# Redesigning a minibinder for a durum wheat MYB-related protein

The target was a MYB-related protein from Triticum turgidum subsp. durum, possibly a single domain of it.

Target sequence: MIPLAPPCHTMFLEGLEKYGRGDWRNISRWSVKTRTPTQVASHAQKYFIRQANAATRGDSKRKSIHDITNP

Starting minibinder: SDDDDIDDIEKLIEKAEAAAERGDRDEIAEIAEKLRAKIKKLAKNAAKTGSKKAQITIEIGPPILSILLDELKS

Every structure and binding effect described here was predicted by computation, and none was measured.

## Round 1: Glu14 and Ile64

Changing the binder's Glu14 to Lys in helix 1 and Ile64 to Val in helix 3 left the score about level. Glu14 had formed a salt bridge with target Lys46, whereas lysine brought a like charge near it and rested against target Met1. Valine only grazed target Ala41, but binder Ile60 gained contacts with that residue and target Ala44, perhaps compensating. The starting design remained the baseline.

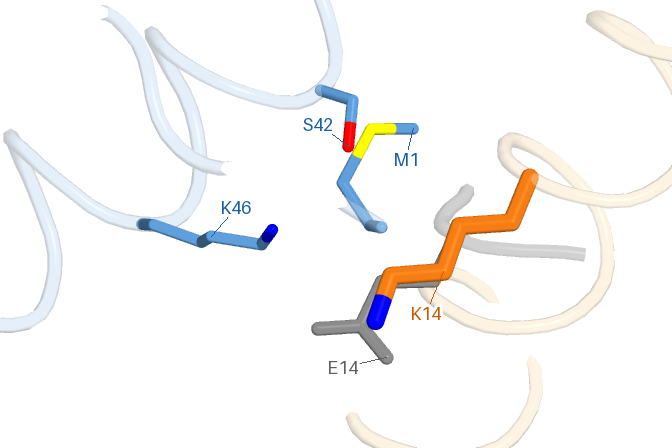
Glu14 to Lys, with the old side chain in gray, the new one in orange, and target Met1, Ser42 and Lys46 in blue. Dashes in these pictures mark polar contacts in a single prediction; the text goes by what most predictions agree on, which may be fewer bonds.

## Round 2: Glu14 and Thr57

The calculation was indifferent to Glu14 to Gln combined with Thr57 to His, and neither was kept. Neutral glutamine still lay against target Lys46 but lost the salt bridge. In helix 3, the larger histidine made fuller contact with target Gln45 and Ile49. The effects may have cancelled, or both may have been small.

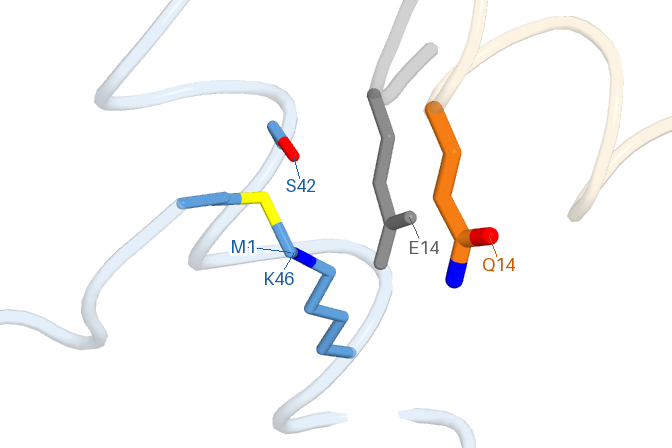
Glu14 to Gln, with target Met1, Ser42 and Lys46.

## Round 3: Gln55

Gln55 to Arg, in helix 3, was expected to leave affinity essentially unchanged. Neither side chain made lasting contact with the target, so the added charge apparently had no partner. The baseline stood.

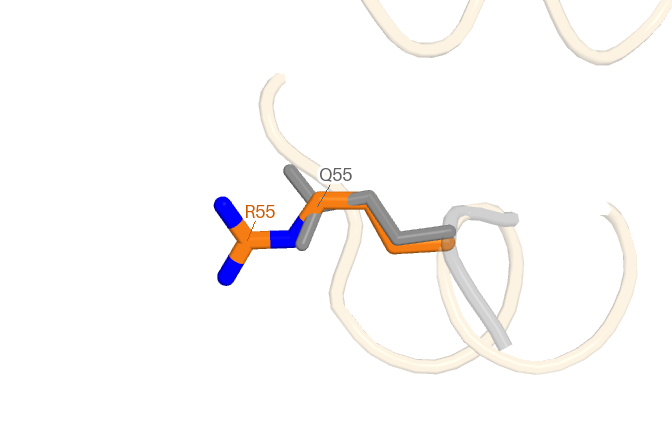
Gln55 to Arg, with no target residue near enough to draw.

## Round 4: Glu14, Ile67 and Leu68

Together, Glu14 to Ile, Ile67 to Glu and Leu68 to Ala were disfavored by the calculation and dropped. In the baseline, Ile67 in helix 3 sat against target Trp24 and Pro37, and Leu68 skimmed target Thr38. The variant could not be placed reliably, so its contacts were unknown. Putting a carboxylate beside two largely nonpolar rings was one plausible cost, and removing the charged partner of target Lys46 was another.

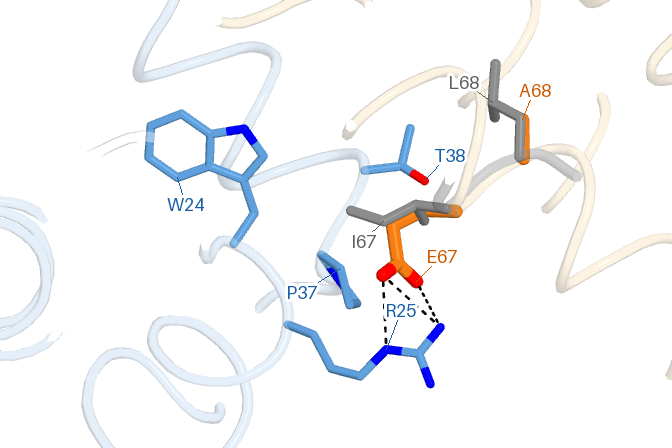
Ile67 to Glu and Leu68 to Ala, with target Trp24, Arg25, Pro37 and Thr38.

## Round 5: Glu10, Ile60 and Ile64

A variant carrying Glu10 to Leu, Ile60 to Val and Ile64 to Val scored about the same as the baseline and was not adopted. Glu10 had touched target Gln45, and Ile60 had nestled among target Trp24, Gln45 and Phe48. Valine keeps isoleucine's branched, hydrophobic character with one carbon fewer, but the modelled complex was too uncertain to show whether that packing survived.

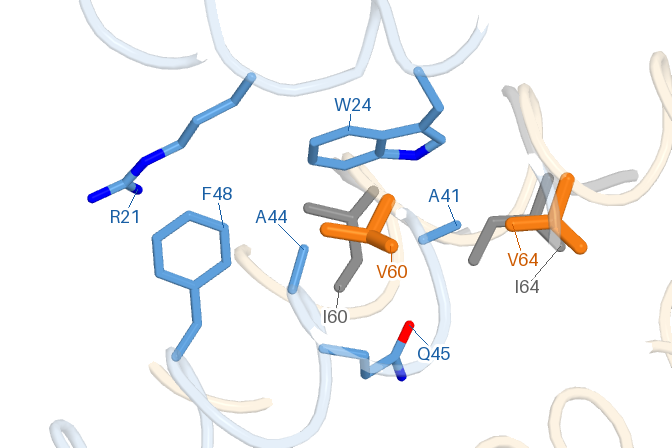
Ile60 to Val and Ile64 to Val, with target residues including Trp24, Ala41, Gln45 and Phe48.

## Round 6: Ala20 and Ile67

Ala20 to Phe with Ile67 to Lys was predicted to destabilize the complex, and the baseline stayed. No dependable binding geometry emerged. A charge at position 67 may again have suited target Trp24 and Pro37 poorly, though phenylalanine could also have crowded target Thr38, which Ala20 in helix 1 had only brushed.

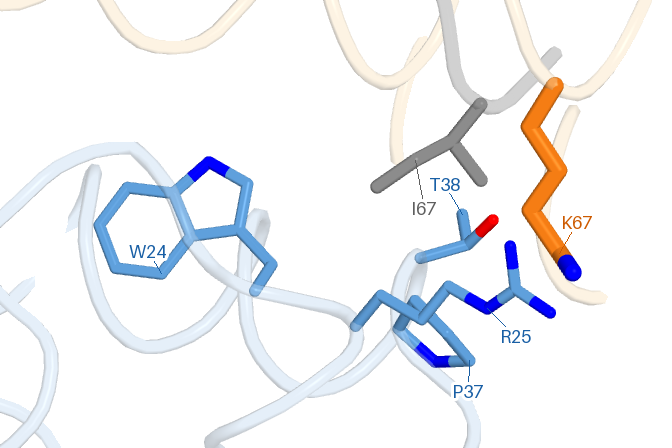
Ile67 to Lys, with target Trp24, Arg25, Pro37 and Thr38.

## Round 7: Ala16, Glu17 and Glu59

Ala16 to Glu, Glu17 to Ala and Glu59 to Asp made no clear difference to the score and were set aside. Helix 1 traded one hydrogen bond for another, losing Glu17's to target Ser42 and gaining Glu16's to target Thr38. In helix 3, the shorter Asp59 scarcely reached target Arg21, and that salt bridge disappeared.

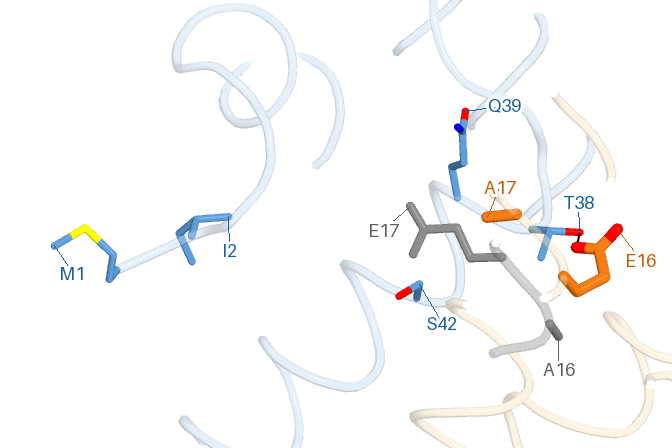
Glu17 to Ala and Ala16 to Glu, with target residues including Thr38, Gln39 and Ser42.

## Round 8: Pro63

The single substitution Pro63 to Gln was predicted to stabilize the complex greatly, and it entered the baseline. Proline, in helix 3, had rested on target Gly22 and offered no side-chain hydrogen bond. Glutamine reached target Trp24, lying against it and hydrogen bonding to it.

Binder Ile60 also gained contacts with target Ala41 and Ala44, while Glu10 and Ile13 in helix 1 lost some packing. The new bond probably helped, and so might the removal of proline, which interrupts a helix's backbone hydrogen bonds.

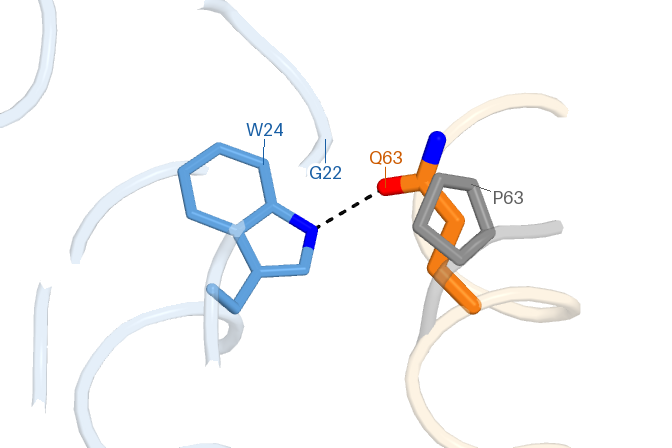
Pro63 to Gln, with target Gly22 and Trp24.

## Round 9: Glu10 and Ile67

The calculation favored Glu10 to Thr with Ile67 to Leu, and both were carried forward. Leucine kept the contacts with target Trp24 and Pro37 and added target Arg25 and Thr38, suggesting that its different branching fitted this patch better. Position 10 touched the target only lightly before and after.

Elsewhere, binder Lys53 and Thr57 gained hydrogen bonds to target Asn53 and Gln45, respectively, although Gln63 lost its packing against target Trp24. Neither substitution was tested alone.

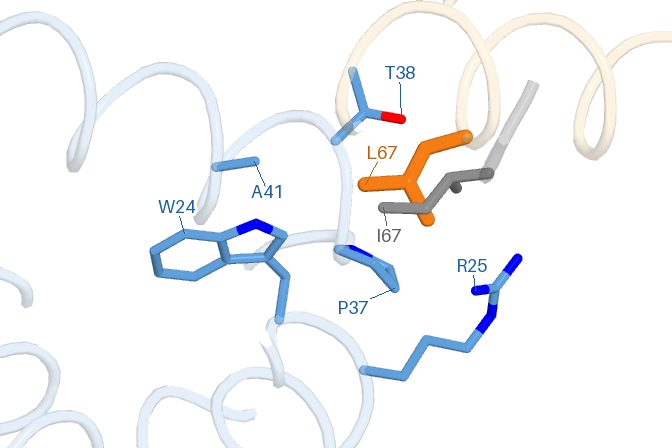
Ile67 to Leu, with target Trp24, Arg25, Pro37, Thr38 and Ala41.

## Round 10: Gln55

Repeated on the current baseline, Gln55 to Arg was neither favored nor disfavored, and was not kept. The position still had no stable partner on the target. Binder Thr57 lost its hydrogen bond to target Gln45 without evident cost.

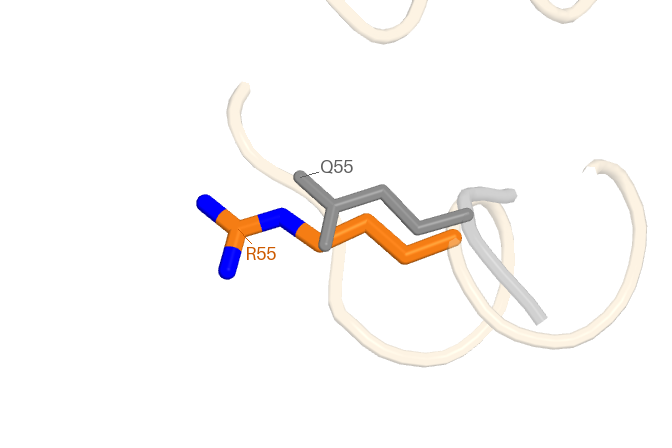
Gln55 to Arg, with no target residue close enough to show.

## Round 11: Ile13 and Ile64

Ile13 to Ala plus Ile64 to Val was inferior by the score and was discarded. Ile13 in helix 1 had leaned on target Ser42, which alanine hardly reached, while Val64 maintained contact with target Ala41. Since Val64 had already appeared in two neutral variants, lost bulk at position 13 was the likelier cause, though it was not isolated.

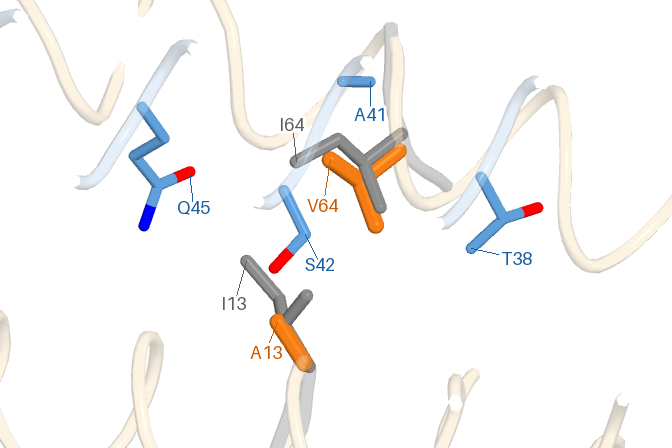
Ile64 to Val and Ile13 to Ala, with the old binder overlaid on the new pose beside target Thr38, Ala41, Ser42 and Gln45.

## Round 12: Ile6, Glu14 and Ala37

Ile6 to Val, Glu14 to Asp and Ala37 to Met were jointly expected to enhance affinity, and all three joined the baseline. Aspartate preserved the salt bridge to target Lys46 on a shorter side chain. Position 6 still only grazed target Gln45 and Ile49, and position 37, in helix 2, made no consistent target contact. The contacts did not explain the gain.

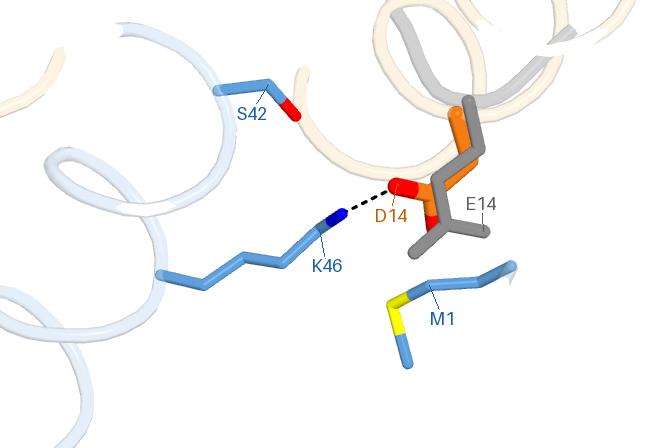
Glu14 to Asp, with target Met1, Ser42 and Lys46.

## Round 13: Ile64, Leu68 and Asp70

The calculation strongly disfavored Ile64 to Asp, Leu68 to Ala and Asp70 to Glu as a set, so none was retained. Asp64 hydrogen bonded to target Ser42, but also put a charge against nonpolar target Ala41. Stripping water from a carboxylate can cost more than new hydrogen bonds repay, which may have happened here. Ala68 also lost most of leucine's contact with target Thr38, while Glu70 kept the salt bridge to target Arg25.

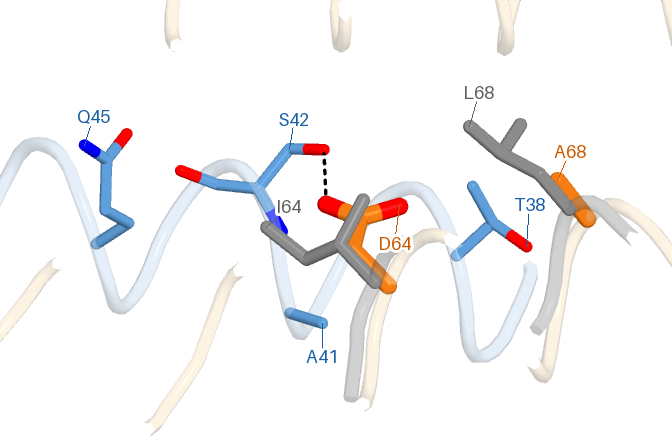
Ile64 to Asp and Leu68 to Ala, with target Thr38, Ala41, Ser42 and Gln45.

## Round 14: Lys52, Ile56 and Leu67

Combining Lys52 to Met, Ile56 to Val and Leu67 to Gln was expected to reduce affinity sharply, and the baseline held. Gln67 still touched target Arg25, Pro37 and Thr38 but lost Trp24. Val56 kept target Phe48 while exchanging Ile49 for Gln45, and Met52 settled against target Ala52. Reduced hydrophobic cover at position 67 fitted rounds 4 and 6, although the other substitutions could have contributed.

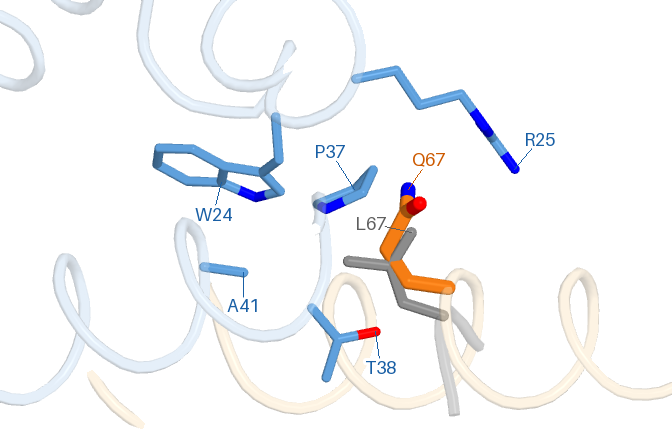
Leu67 to Gln, with target Trp24, Arg25, Pro37, Thr38 and Ala41.

## Round 15: Glu17, Ala20 and Lys53

With Glu17 to Ala, Ala20 to Val and Lys53 to Ala, the design was superior by the score and became the baseline. Ala17 and Ala53 still met target Gln39 and Ile49, respectively, but the hydrogen bonds to target Ser42 and Asn53 were gone. Val20 made only glancing contact with target Thr38.

Contacts were mostly lost, so they did not account for the result. Alanine's preference for helices, and having fewer flexible side chains to immobilize, were possible explanations.

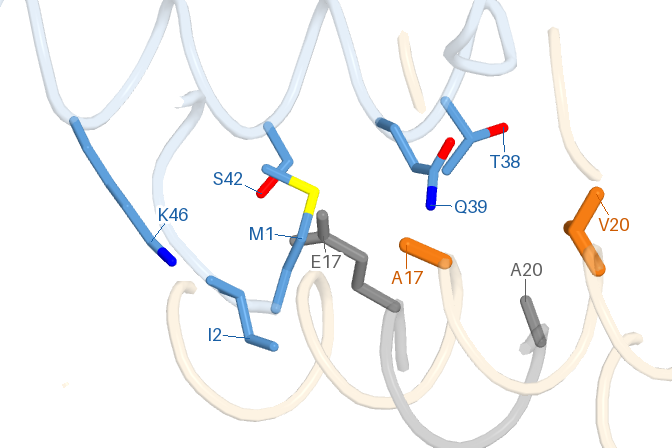
Glu17 to Ala and Ala20 to Val, with target residues including Thr38, Gln39 and Ser42.

## Round 16: Ala18, Ile28 and Ile64

Predicted stability hardly moved with Ala18 to Asn, Ile28 to Met and Ile64 to Val, and none was adopted. Positions 18 and 28, in helices 1 and 2, had no persistent target contacts. Valine loosened the contact with target Ala41, possibly offset by new packing of binder Thr10 and Ile13 against target Gln45.

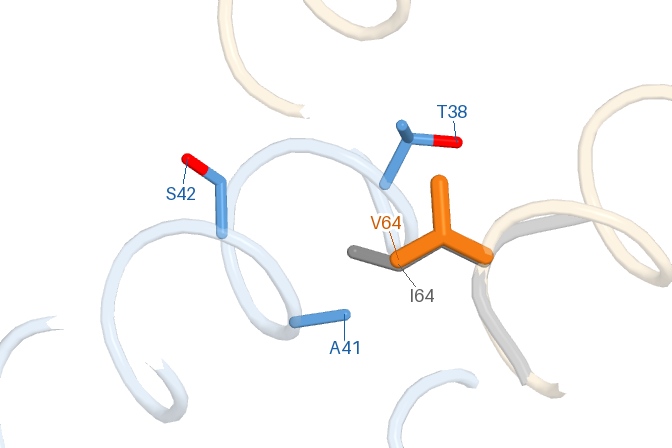
Ile64 to Val, with target Thr38, Ala41 and Ser42.

## Round 17: Glu21 and Ile64

Glu21 to Ala with Ile64 to Val scored on a par with the baseline, which stayed in place. Helix 1 lost Glu21's hydrogen bond to target Gln39, and Val64 again only skimmed target Ala41. Added packing by binder Ala17 on target Thr38, and by binder Gln63 on target Trp24, may have balanced those losses.

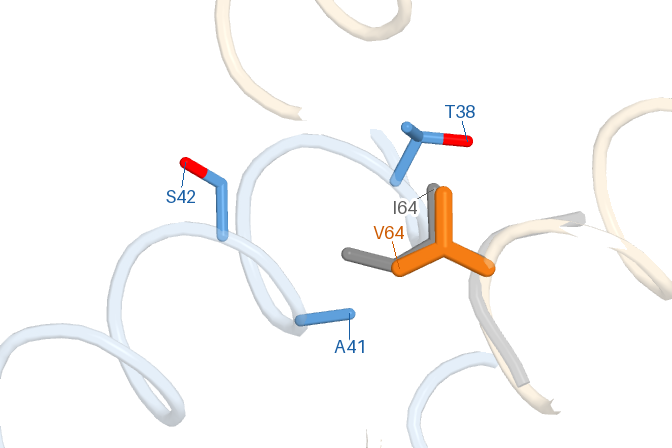
Ile64 to Val, beside target Thr38, Ala41 and Ser42.

## The final design

The best design came from round 15 and was far superior to the start by the score, with a confidently predicted interface. It carried Ile6 to Val, Glu10 to Thr, Glu14 to Asp, Glu17 to Ala, Ala20 to Val, Ala37 to Met, Lys53 to Ala, Pro63 to Gln and Ile67 to Leu.

Final sequence: SDDDDVDDITKLIDKAAAAVERGDRDEIAEIAEKLRMKIKKLAKNAAKTGSKAAQITIEIGPQILSLLLDELKS

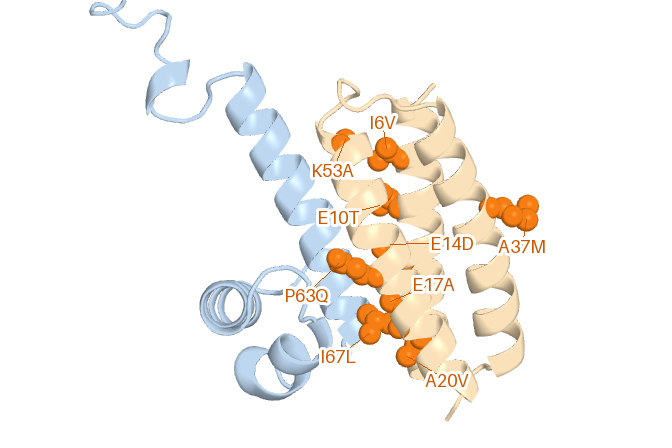
The final complex, with the target in pale blue, the binder in pale orange and side chains that differ from the start as orange spheres.

## What this target wants from a binder

The predictions favored a hydrophobic stripe along binder helix 3. Ile56 covered target Phe48 and Ile49, Ile60 lay among target Trp24, Ala44, Gln45 and Phe48, Ile64 met target Ala41, and Leu67 rested on target Trp24, Arg25 and Pro37. Beside this stripe, Gln63 hydrogen bonded to target Trp24 and was the only gain traced to a single substitution.

Around that core, the favored design paired binder Asp14, Glu59 and Asp70 with target Lys46, Arg21 and Arg25, respectively, although the first two bridges were lost in some neutral variants. Binder Thr10 and Thr57 hydrogen bonded to target Gln45, and alanine sufficed at binder positions 17 and 53.

The predictions argued against proline at binder position 63 and, on the evidence of combined substitutions, against charged or polar residues at 67, aspartate at 64, and alanine at 13 or 68. Valine at 64 was usually tolerated, but never appeared in an improved design.